# Recognition of a Paenibacillus DUF2785 protein by a nanobody

The target was a DUF2785 domain-containing protein from Paenibacillus.

Target sequence: MFKRSFSALAAAAVLQKDQNDVRLDQDTVSRLLERVCQYLEMEQDTRGYVEGKGWAHAIAHGADLLAAAVRHPLSPVDGSGWRVLNVVGQTLFKGYVYSDDEDERLIQVLIALLHRKDSGEVNLGLWLQGIAHDLVRIHADEGATLYFFRSRTNVMNFFKTLYFYPAGEEYRKNLEGHILMLQNMI

Starting nanobody, numbered sequentially along the chain: EVQLVESGGGLVQPGGSLRLSCAASGSISGPRSEAWYRQAPGKGRELVAGIRPVAGLKYADSVKGRFTISRDNAKNTLYLQMNSLRPEDTAVYYCAFFVVSPDDGRFRRYWGQGTLVTVSS

Co-folded model of the target and the binder:
């Protein structure tokens, strides 16, 4: 339903404006972060039956809201950082192939998290390894299905896009290894 | 090396509930995932439910809404809560643990011995 997507966009704009002259309290920011994580975590089986652009727009707007929430100085990222990463990664495995720069929007969440001084609990390298691991497991359990190829497309696009971002520079050797391994899977 | 021991199987009437446990021992570094599989007589082994490090939970369509997979990291134990059991759920249930090297893609899968679940009047 497009209503949630439009509300997420409005909330993102409020959070972006608030980060430069903070007026929201920590409880409000924490609730917004929790709500956007729940919104993106909500499972929908997208293996061929999702209304395409409507659902993709909802994911992209959710990513914008998540990035805005993570950037906000009152966000409790020290306790939520790993969940934020996993929420982003889960979008790659929902069975829809993203084609309108949704990977760029998702990477803004990573950039926001990396710019937080209190995000030291997260390990982006381990998280990237986990994404590659999950794709290999999907192949092993289900074979070379349409779902596998769609998931690999999203993951490959995400890794390649991150490879060329300054935020991804530290991880380029790891990304090369993951990309090579995944593209040789049949 | 990882060793896995399942427990909690048994005989239960249709509509009943069971909770399976899988205790893991040994040291694991790096990303891992856990799953429950089952094998009915004369059939191949099938995925029932899995926990993936990033992609999240996966359930077979036949068990969605009835089964819940969970993990207790402090006890190093994987659980499968099975509600509203049906005769077609009768099988040997196996827990499995997966470690995959992202650099070379080599797959290491560890299996438990299995625990029998029988759903019968």
């Amino acid at each position: 339903m497009f209503k949630r997507s439009f509300s997420a966009l409005a909330a993102a704009a409020v959070l972006q404006k608030d980060q430069n002259d903070v007026r929201l309290d920590q409880d409000t920011v924490s609730r917004l972060l929790e709500r956007v994580c729940q919104y993106l975590e909500m499972e929908q089986d997208t293996r061929g039956y999702v209304e395409g652009k409507g659902w993709a727009h909802a994911i992209a707007h959710g990513a914008d809201l998540l990035a805005a929430a993570v950037r906000h100085p009152l966000s409790p990222v020290d306790g939520s950082g790993w969940r934020v990463l996993n929420v982003v990664g889960q979008t790659l495995f929902k069975g829809y192939v993203y084609s309108d720069d949704e990977d760029e929007r998702l990477i803004q969440v990573l950039i926001a998290l990396l710019h937080r001084k209190d995000s030291g609990e997260v390990n982006l390298g381990l998280w990237l390894q986990g994404i590659a691991h999950d794709l290999v497991r999907i192949h092993a359990d289900e074979g070379a299905t349409l779902y596998f190829f769609r998931s690999r497309t999203n993951v490959m696009n995400f890794f390649k896009t991150l490879y060329f971002y300054p935020a991804g520079e530290e991880y380029r050797k790891n990304l090369e290894g993951h990309i090579l391994m995944l593209q040789n899977m049949i | 090396e990882v060793q896995l021991v399942e427990s909690g199987g048994g005989l239960v009437q249709p509509g009943g509930s069971l909770r399976l446990s899988c205790a893991a021992s040994g040291s694991i570094s790096g990303p891992r995932s856990e799953a429950w599989y089952r094998q009915a007589p004369g059939k191949g082994r099938e995925l029932v439910a899995g926990i993936r490090p990033v992609a999240g939970l996966k359930y077979a369509d036949s068990v969605k809404g009835r089964f819940t997979i969970s993990r207790d990291n402090a006890k190093n134990t994987l659980y499968l809560q099975m509600n509203s059991l049906r005769p077609e759920d009768t099988a040997v249930y196996y827990c499995a643990f997966f470690v995959v090297s992202p650099d070379d893609g080599r797959f290491r899968r560890y299996w438990g011995q299995g625990t029998l679940v029988t759903v019968s009047s």

All structures and effects described here were computed, and none was measured by experiment.

## CDR1 and CDR2 around target D134 and R137

The first mutant was S33L+A55D. In CDR1, S33 had hydrogen-bonded to target R137. In CDR2, A55 had rested against target F93 and D134, with a backbone hydrogen bond to the latter. The mutant ranked far below the starting design, which remained the parent sequence, and no reliable binding mode emerged. An aspartate beside target D134 could have been repelled, and leucine may have been too bulky for position 33, but neither mutation was tested alone.

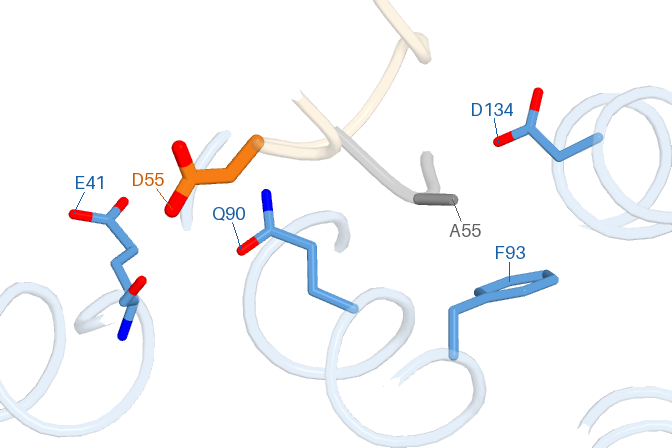
A55D laid onto the parent's pose near target Q90, F93 and D134, with the old side chain gray, the new one orange and target residues blue. Throughout, dashed lines are the polar contacts of just the one model drawn; only those that persist from model to model count as bonds in the text.

K58Q changed a CDR2 lysine that had only grazed target E142. The ranking was essentially unchanged, and the parent sequence was kept. Glutamine hydrogen-bonded to target E142, while binder R52 lost its salt bridge to that same residue, so gain and loss may have cancelled.

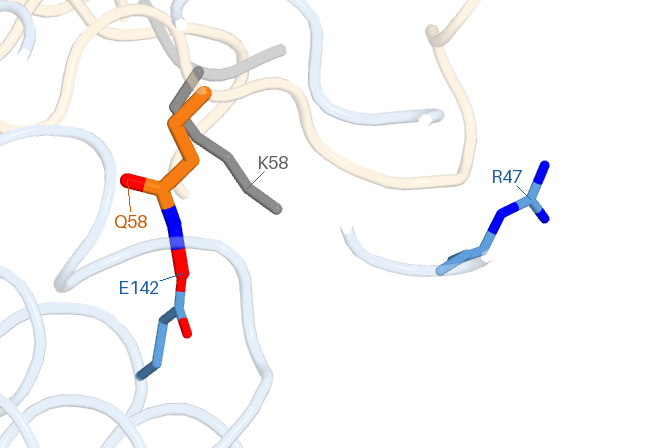
K58Q beside target R47 and E142.

V54N+A55K altered adjacent CDR2 residues. V54 had nestled among target G89, F93, G130 and I131, A55 had lain against target F93 and D134, and both had made backbone hydrogen bonds to D134. The pair came out far behind in the prediction and was discarded. The model could not place this nanobody with confidence, plausibly because a largely nonpolar patch offered little compensation for burying an amide and a long, charged side chain.

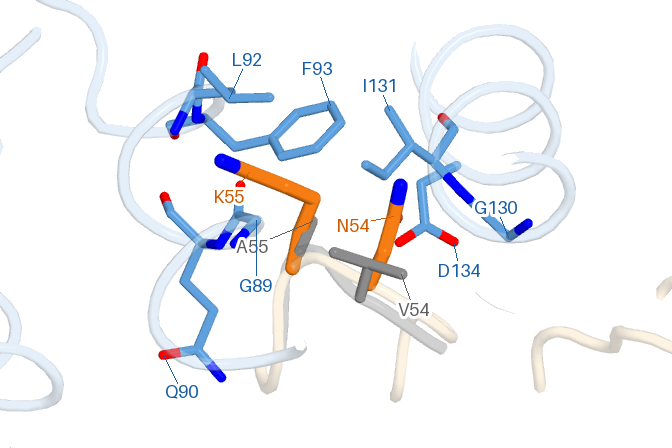
V54N+A55K laid onto the parent's pose among target G89, F93, G130, I131 and D134.

P53D replaced the CDR2 proline that had touched target G130, H133 and D134. It ranked level with the parent sequence and was not adopted. Aspartate stayed against target G130 and gained a hydrogen bond to H133 and a backbone one to D134. Its charge also sat close to that of target D134, which probably offset the new bonds.

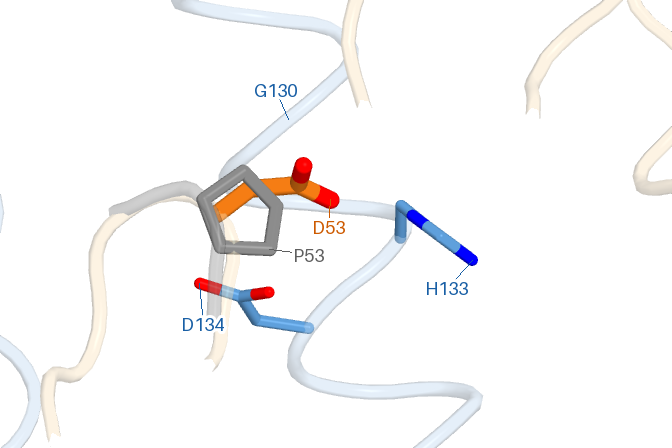
P53D with target G130, H133 and D134.

S33R+F107Y exchanged the serine bonded to target R137 and a CDR3 phenylalanine that had no consistent partner. By the model, this mutant was far less likely to bind, and it was dropped. No dependable complex was found. Arginine may have crowded the site and repelled target R137, although a contribution from F107Y could not be excluded.

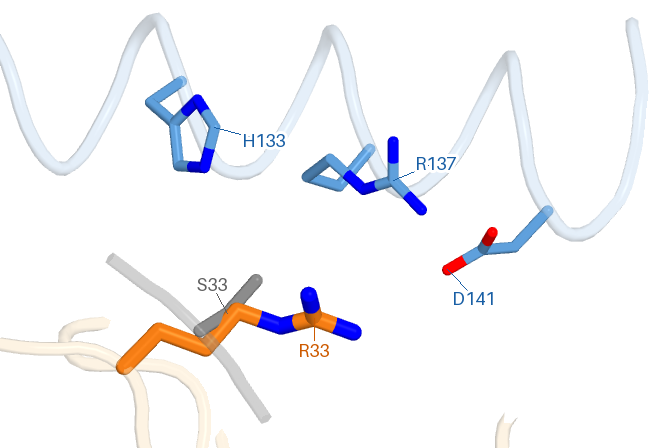
S33R near target H133, R137 and D141.

## The target helix from L126 to E142

P31L changed a CDR1 proline that had lain against target Q129 and G130. It outperformed the parent sequence in silico by a wide margin and took its place. Leucine reached target L126 instead, and target R137 traded its hydrogen bond with binder S33 for one with framework Y37. The hydrophobic contact between the leucines was a likely source of the gain, though removing proline may also have let the loop settle differently.

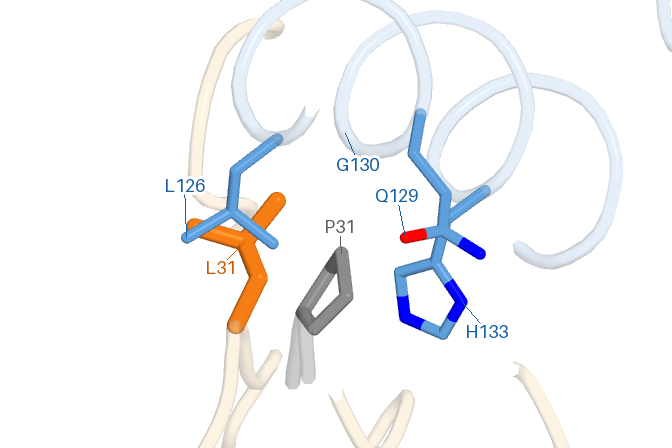
P31L with target L126, Q129, G130 and H133.

In A55G+F98K, the alanine beside target F93 and D134 lost its methyl group, and a CDR3 phenylalanine that had leaned on target R137 became lysine. The mutant ranked far lower and was set aside. It had no convincing docked arrangement. A positive charge next to target R137 was a plausible cause, but its effect was not separated from that of the glycine.

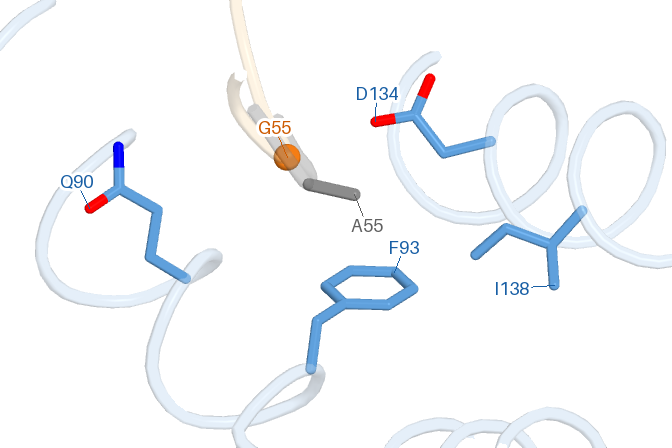
A55G laid onto the parent's pose near target Q90, F93, D134 and I138.

R52L+P53V lay in CDR2. R52 had contacted target I138 and formed salt bridges with D141 and E142, while P53 had touched target H133 and D134. This mutant came out ahead in the prediction and became the parent sequence. The nanobody shifted, bringing L52 against target D134, R137 and I138. V53 met target G130 and H133 and made a backbone hydrogen bond to D134. Binder S33 took back the bond to target R137 from Y37, and binder V54 gained a backbone bond to target Q90. A closer nonpolar fit apparently outweighed the lost salt bridges, with the credit belonging to the pair.

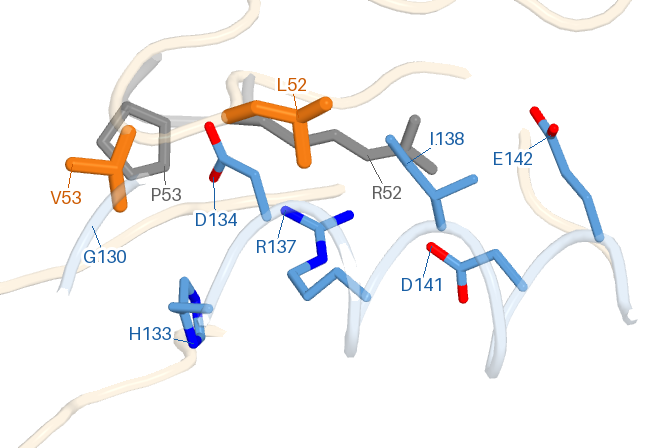
R52L+P53V along target G130, H133, D134, R137, I138, D141 and E142.

K58R+F98Y made two conservative changes, to the lysine then salt-bridged to target E142 and to the ring against target R137. It ranked higher, and both mutations were carried forward. R58 preserved the salt bridge and also reached target Y147, while Y98 lay against both target H133 and R137. Each side chain seemed to have kept its role while covering more surface, though their separate contributions were unknown.

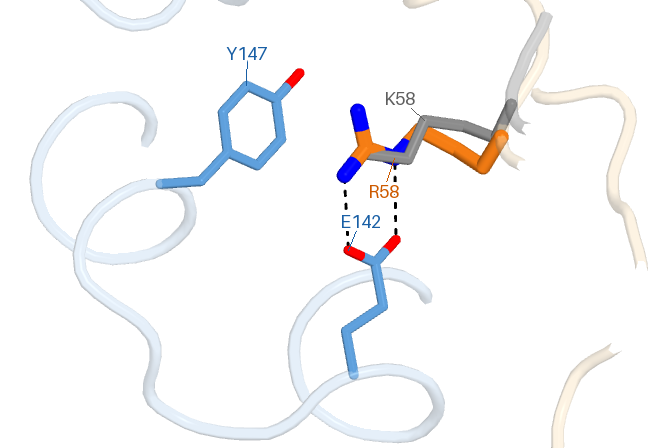
K58R with target E142 and Y147.

## The loops around target Q129 and H133

L31R+G105V replaced the leucine that by then touched target W82 and L126, along with a CDR3 glycine that made a backbone hydrogen bond to target Q129. The prediction put it on a par with the parent sequence, which was retained. R31 kept only target W82, whereas V105 found target A132, H178 and M181. New nonpolar contacts there and elsewhere in CDR2 and CDR3 may have made up for the loss of target L126.

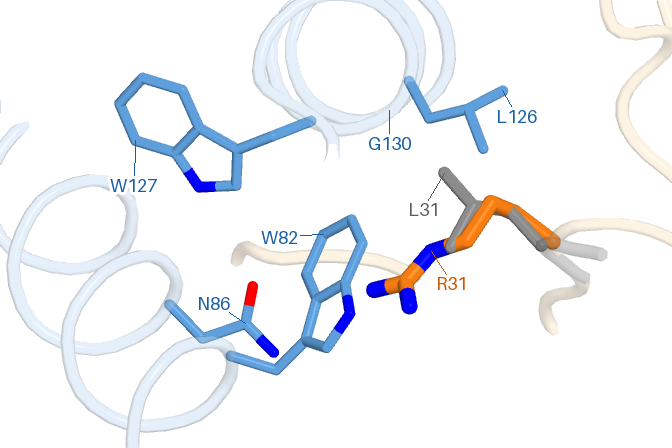
L31R near target W82, N86, L126 and W127.

In V53N+F107Y, the valine had touched target G130 and made a backbone bond to D134, and the phenylalanine had settled against target Q129 and H133. The mutant came out neither ahead nor behind and was not kept. N53 added hydrogen bonds to target D134 and the G130 backbone, and Y107 lay on target H133 and R137. However, the bonds from binder S33 to target H133 and from binder V54 to target Q90 disappeared, suggesting an even exchange.

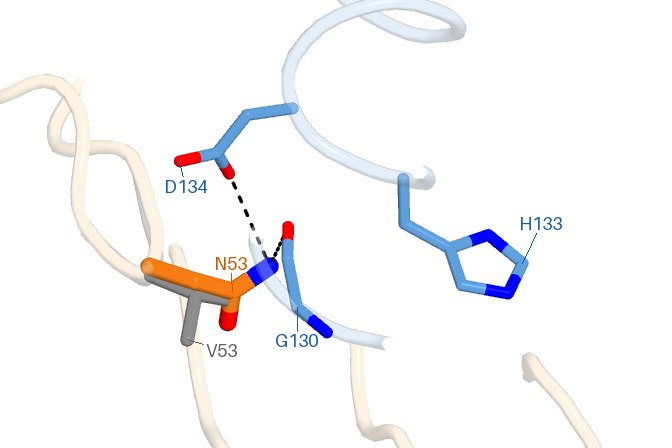
V53N with target G130, H133 and D134.

L31T+F107L reduced the size of the side chains that had met target W82 and L126, and target Q129 and H133, respectively. It underperformed in silico, so the parent sequence stood. T31 hydrogen-bonded to target Q129 and touched H133, while L107 moved to target V136. Binder Y98 lost target H133, and binder G105 lost its bond to target Q129. Withdrawal from the hydrophobic W82 and L126 patch was a reasonable explanation, but F107L may have shared in the cost.

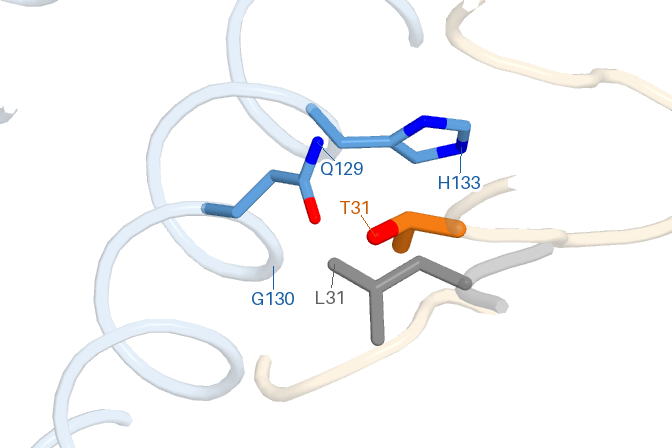
L31T near target Q129, G130 and H133, with the parent laid onto the mutant's pose.

F107H alone put a smaller, more polar ring in place of the one against target Q129 and H133. The ranking hardly moved, and the mutation was not retained. Histidine held on to target H133, and binder S33 and E34 lost their hydrogen bonds to target R137. In CDR3, V100 gained contact with target Q129 and H133, perhaps compensating.

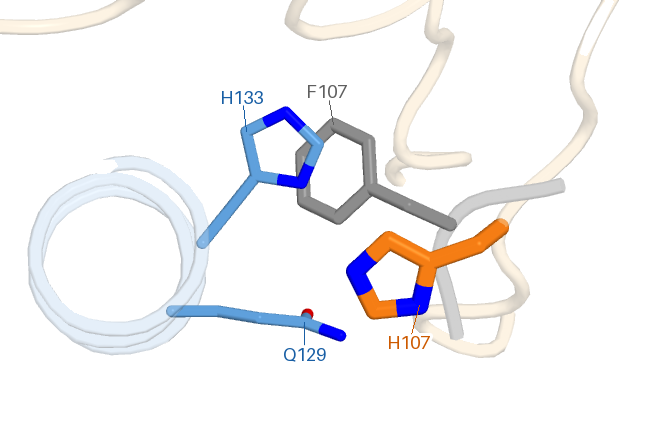
F107H beside target Q129 and H133.

Y98W+F107H combined that mutation with enlargement of the tyrosine lying on target H133 and R137. By the model, it was about as likely to bind as the parent sequence, which stayed in place. Tryptophan had the same partners as tyrosine, and H107 hydrogen-bonded to target H133. Position 98 appeared to have room for a larger aromatic ring, without evident benefit.

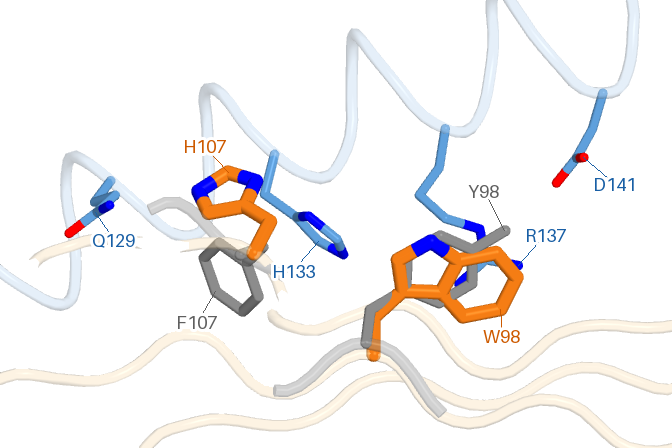
Y98W+F107H with target Q129, H133, R137 and D141.

F107N removed altogether the ring that had covered target Q129 and H133. It ranked about equal to the parent sequence and was not taken forward. Asparagine merely brushed target H133. Hydrogen bonds were lost from binder S33 and E34 to target R137 and from binder G105 to target Q129, but binder Y98 bonded to R137 and binder V100 met Q129 and H133. Such rearrangement may explain why the ring was dispensable.

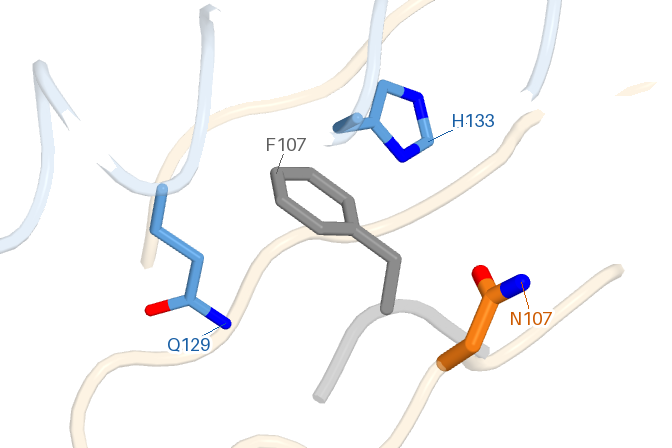
F107N beside target Q129 and H133.

A55G+G105Y trimmed the alanine against target F93 and D134 and added a ring to the glycine bonded to target Q129. The prediction was effectively a tie, leaving the parent sequence unchanged. G55 made only glancing contact with target Q90, as did Y105 with target Q129 and N174. Binder L52 and V54 took over contact with target F93, which may have covered for the missing methyl group. This tolerance of glycine pointed toward F98K as the main liability in A55G+F98K, although the backgrounds differed.

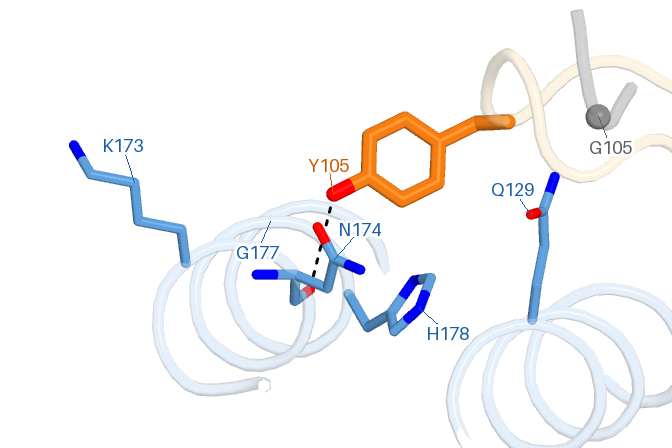
G105Y near target Q129, K173, N174 and H178, with the parent laid onto the mutant's pose.

## The interface as a whole

The best design overall was P31L+R52L+P53V+K58R+F98Y. It ranked far higher than the starting nanobody, and its interface was predicted with confidence.

Final sequence: EVQLVESGGGLVQPGGSLRLSCAASGSISGLRSEAWYRQAPGKGRELVAGILVVAGLRYADSVKGRFTISRDNAKNTLYLQMNSLRPEDTAVYYCAFYVVSPDDGRFRRYWGQGTLVTVSS

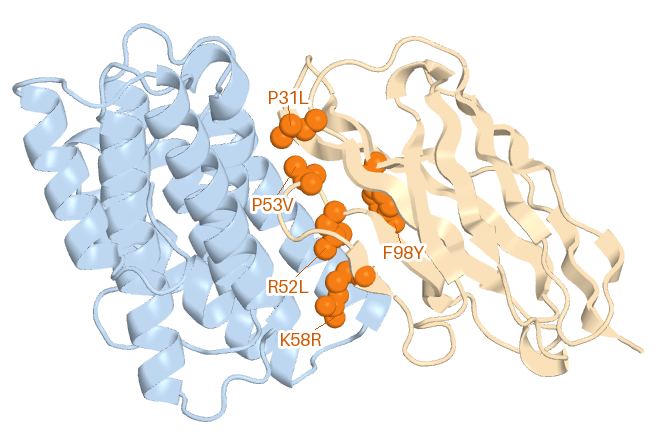
The final complex, with the target pale blue, the binder pale orange and the side chains that differ from the start as orange spheres.

The predictions favored a binder that laid nonpolar side chains along the target's helices. Leucine at position 31, against target W82 and L126, was the only gain traced to a single mutation. In CDR2, L52, V53, V54 and a small residue at 55 covered the surface around target F93, G130, I131 and I138, while backbone hydrogen bonds satisfied target D134. The preferred design also set an aromatic residue at 98 against target H133 and R137, arginine at 58 against target E142 and Y147, and framework Y37 against target D141. It kept a small serine at 33, bonded to target H133 and R137.

The predictions disfavored mutants with bulk at 33, a polar residue at 54, charge at 55, lysine at 98 or threonine at 31, though each of these warnings came from paired mutations. Positions 105 and 107 were comparatively permissive, and extra hydrogen bonds at 53 brought no net advantage. On this target, the model tended to reward broader nonpolar contact from CDR1 and CDR2, with a complementary charge kept beside target E142.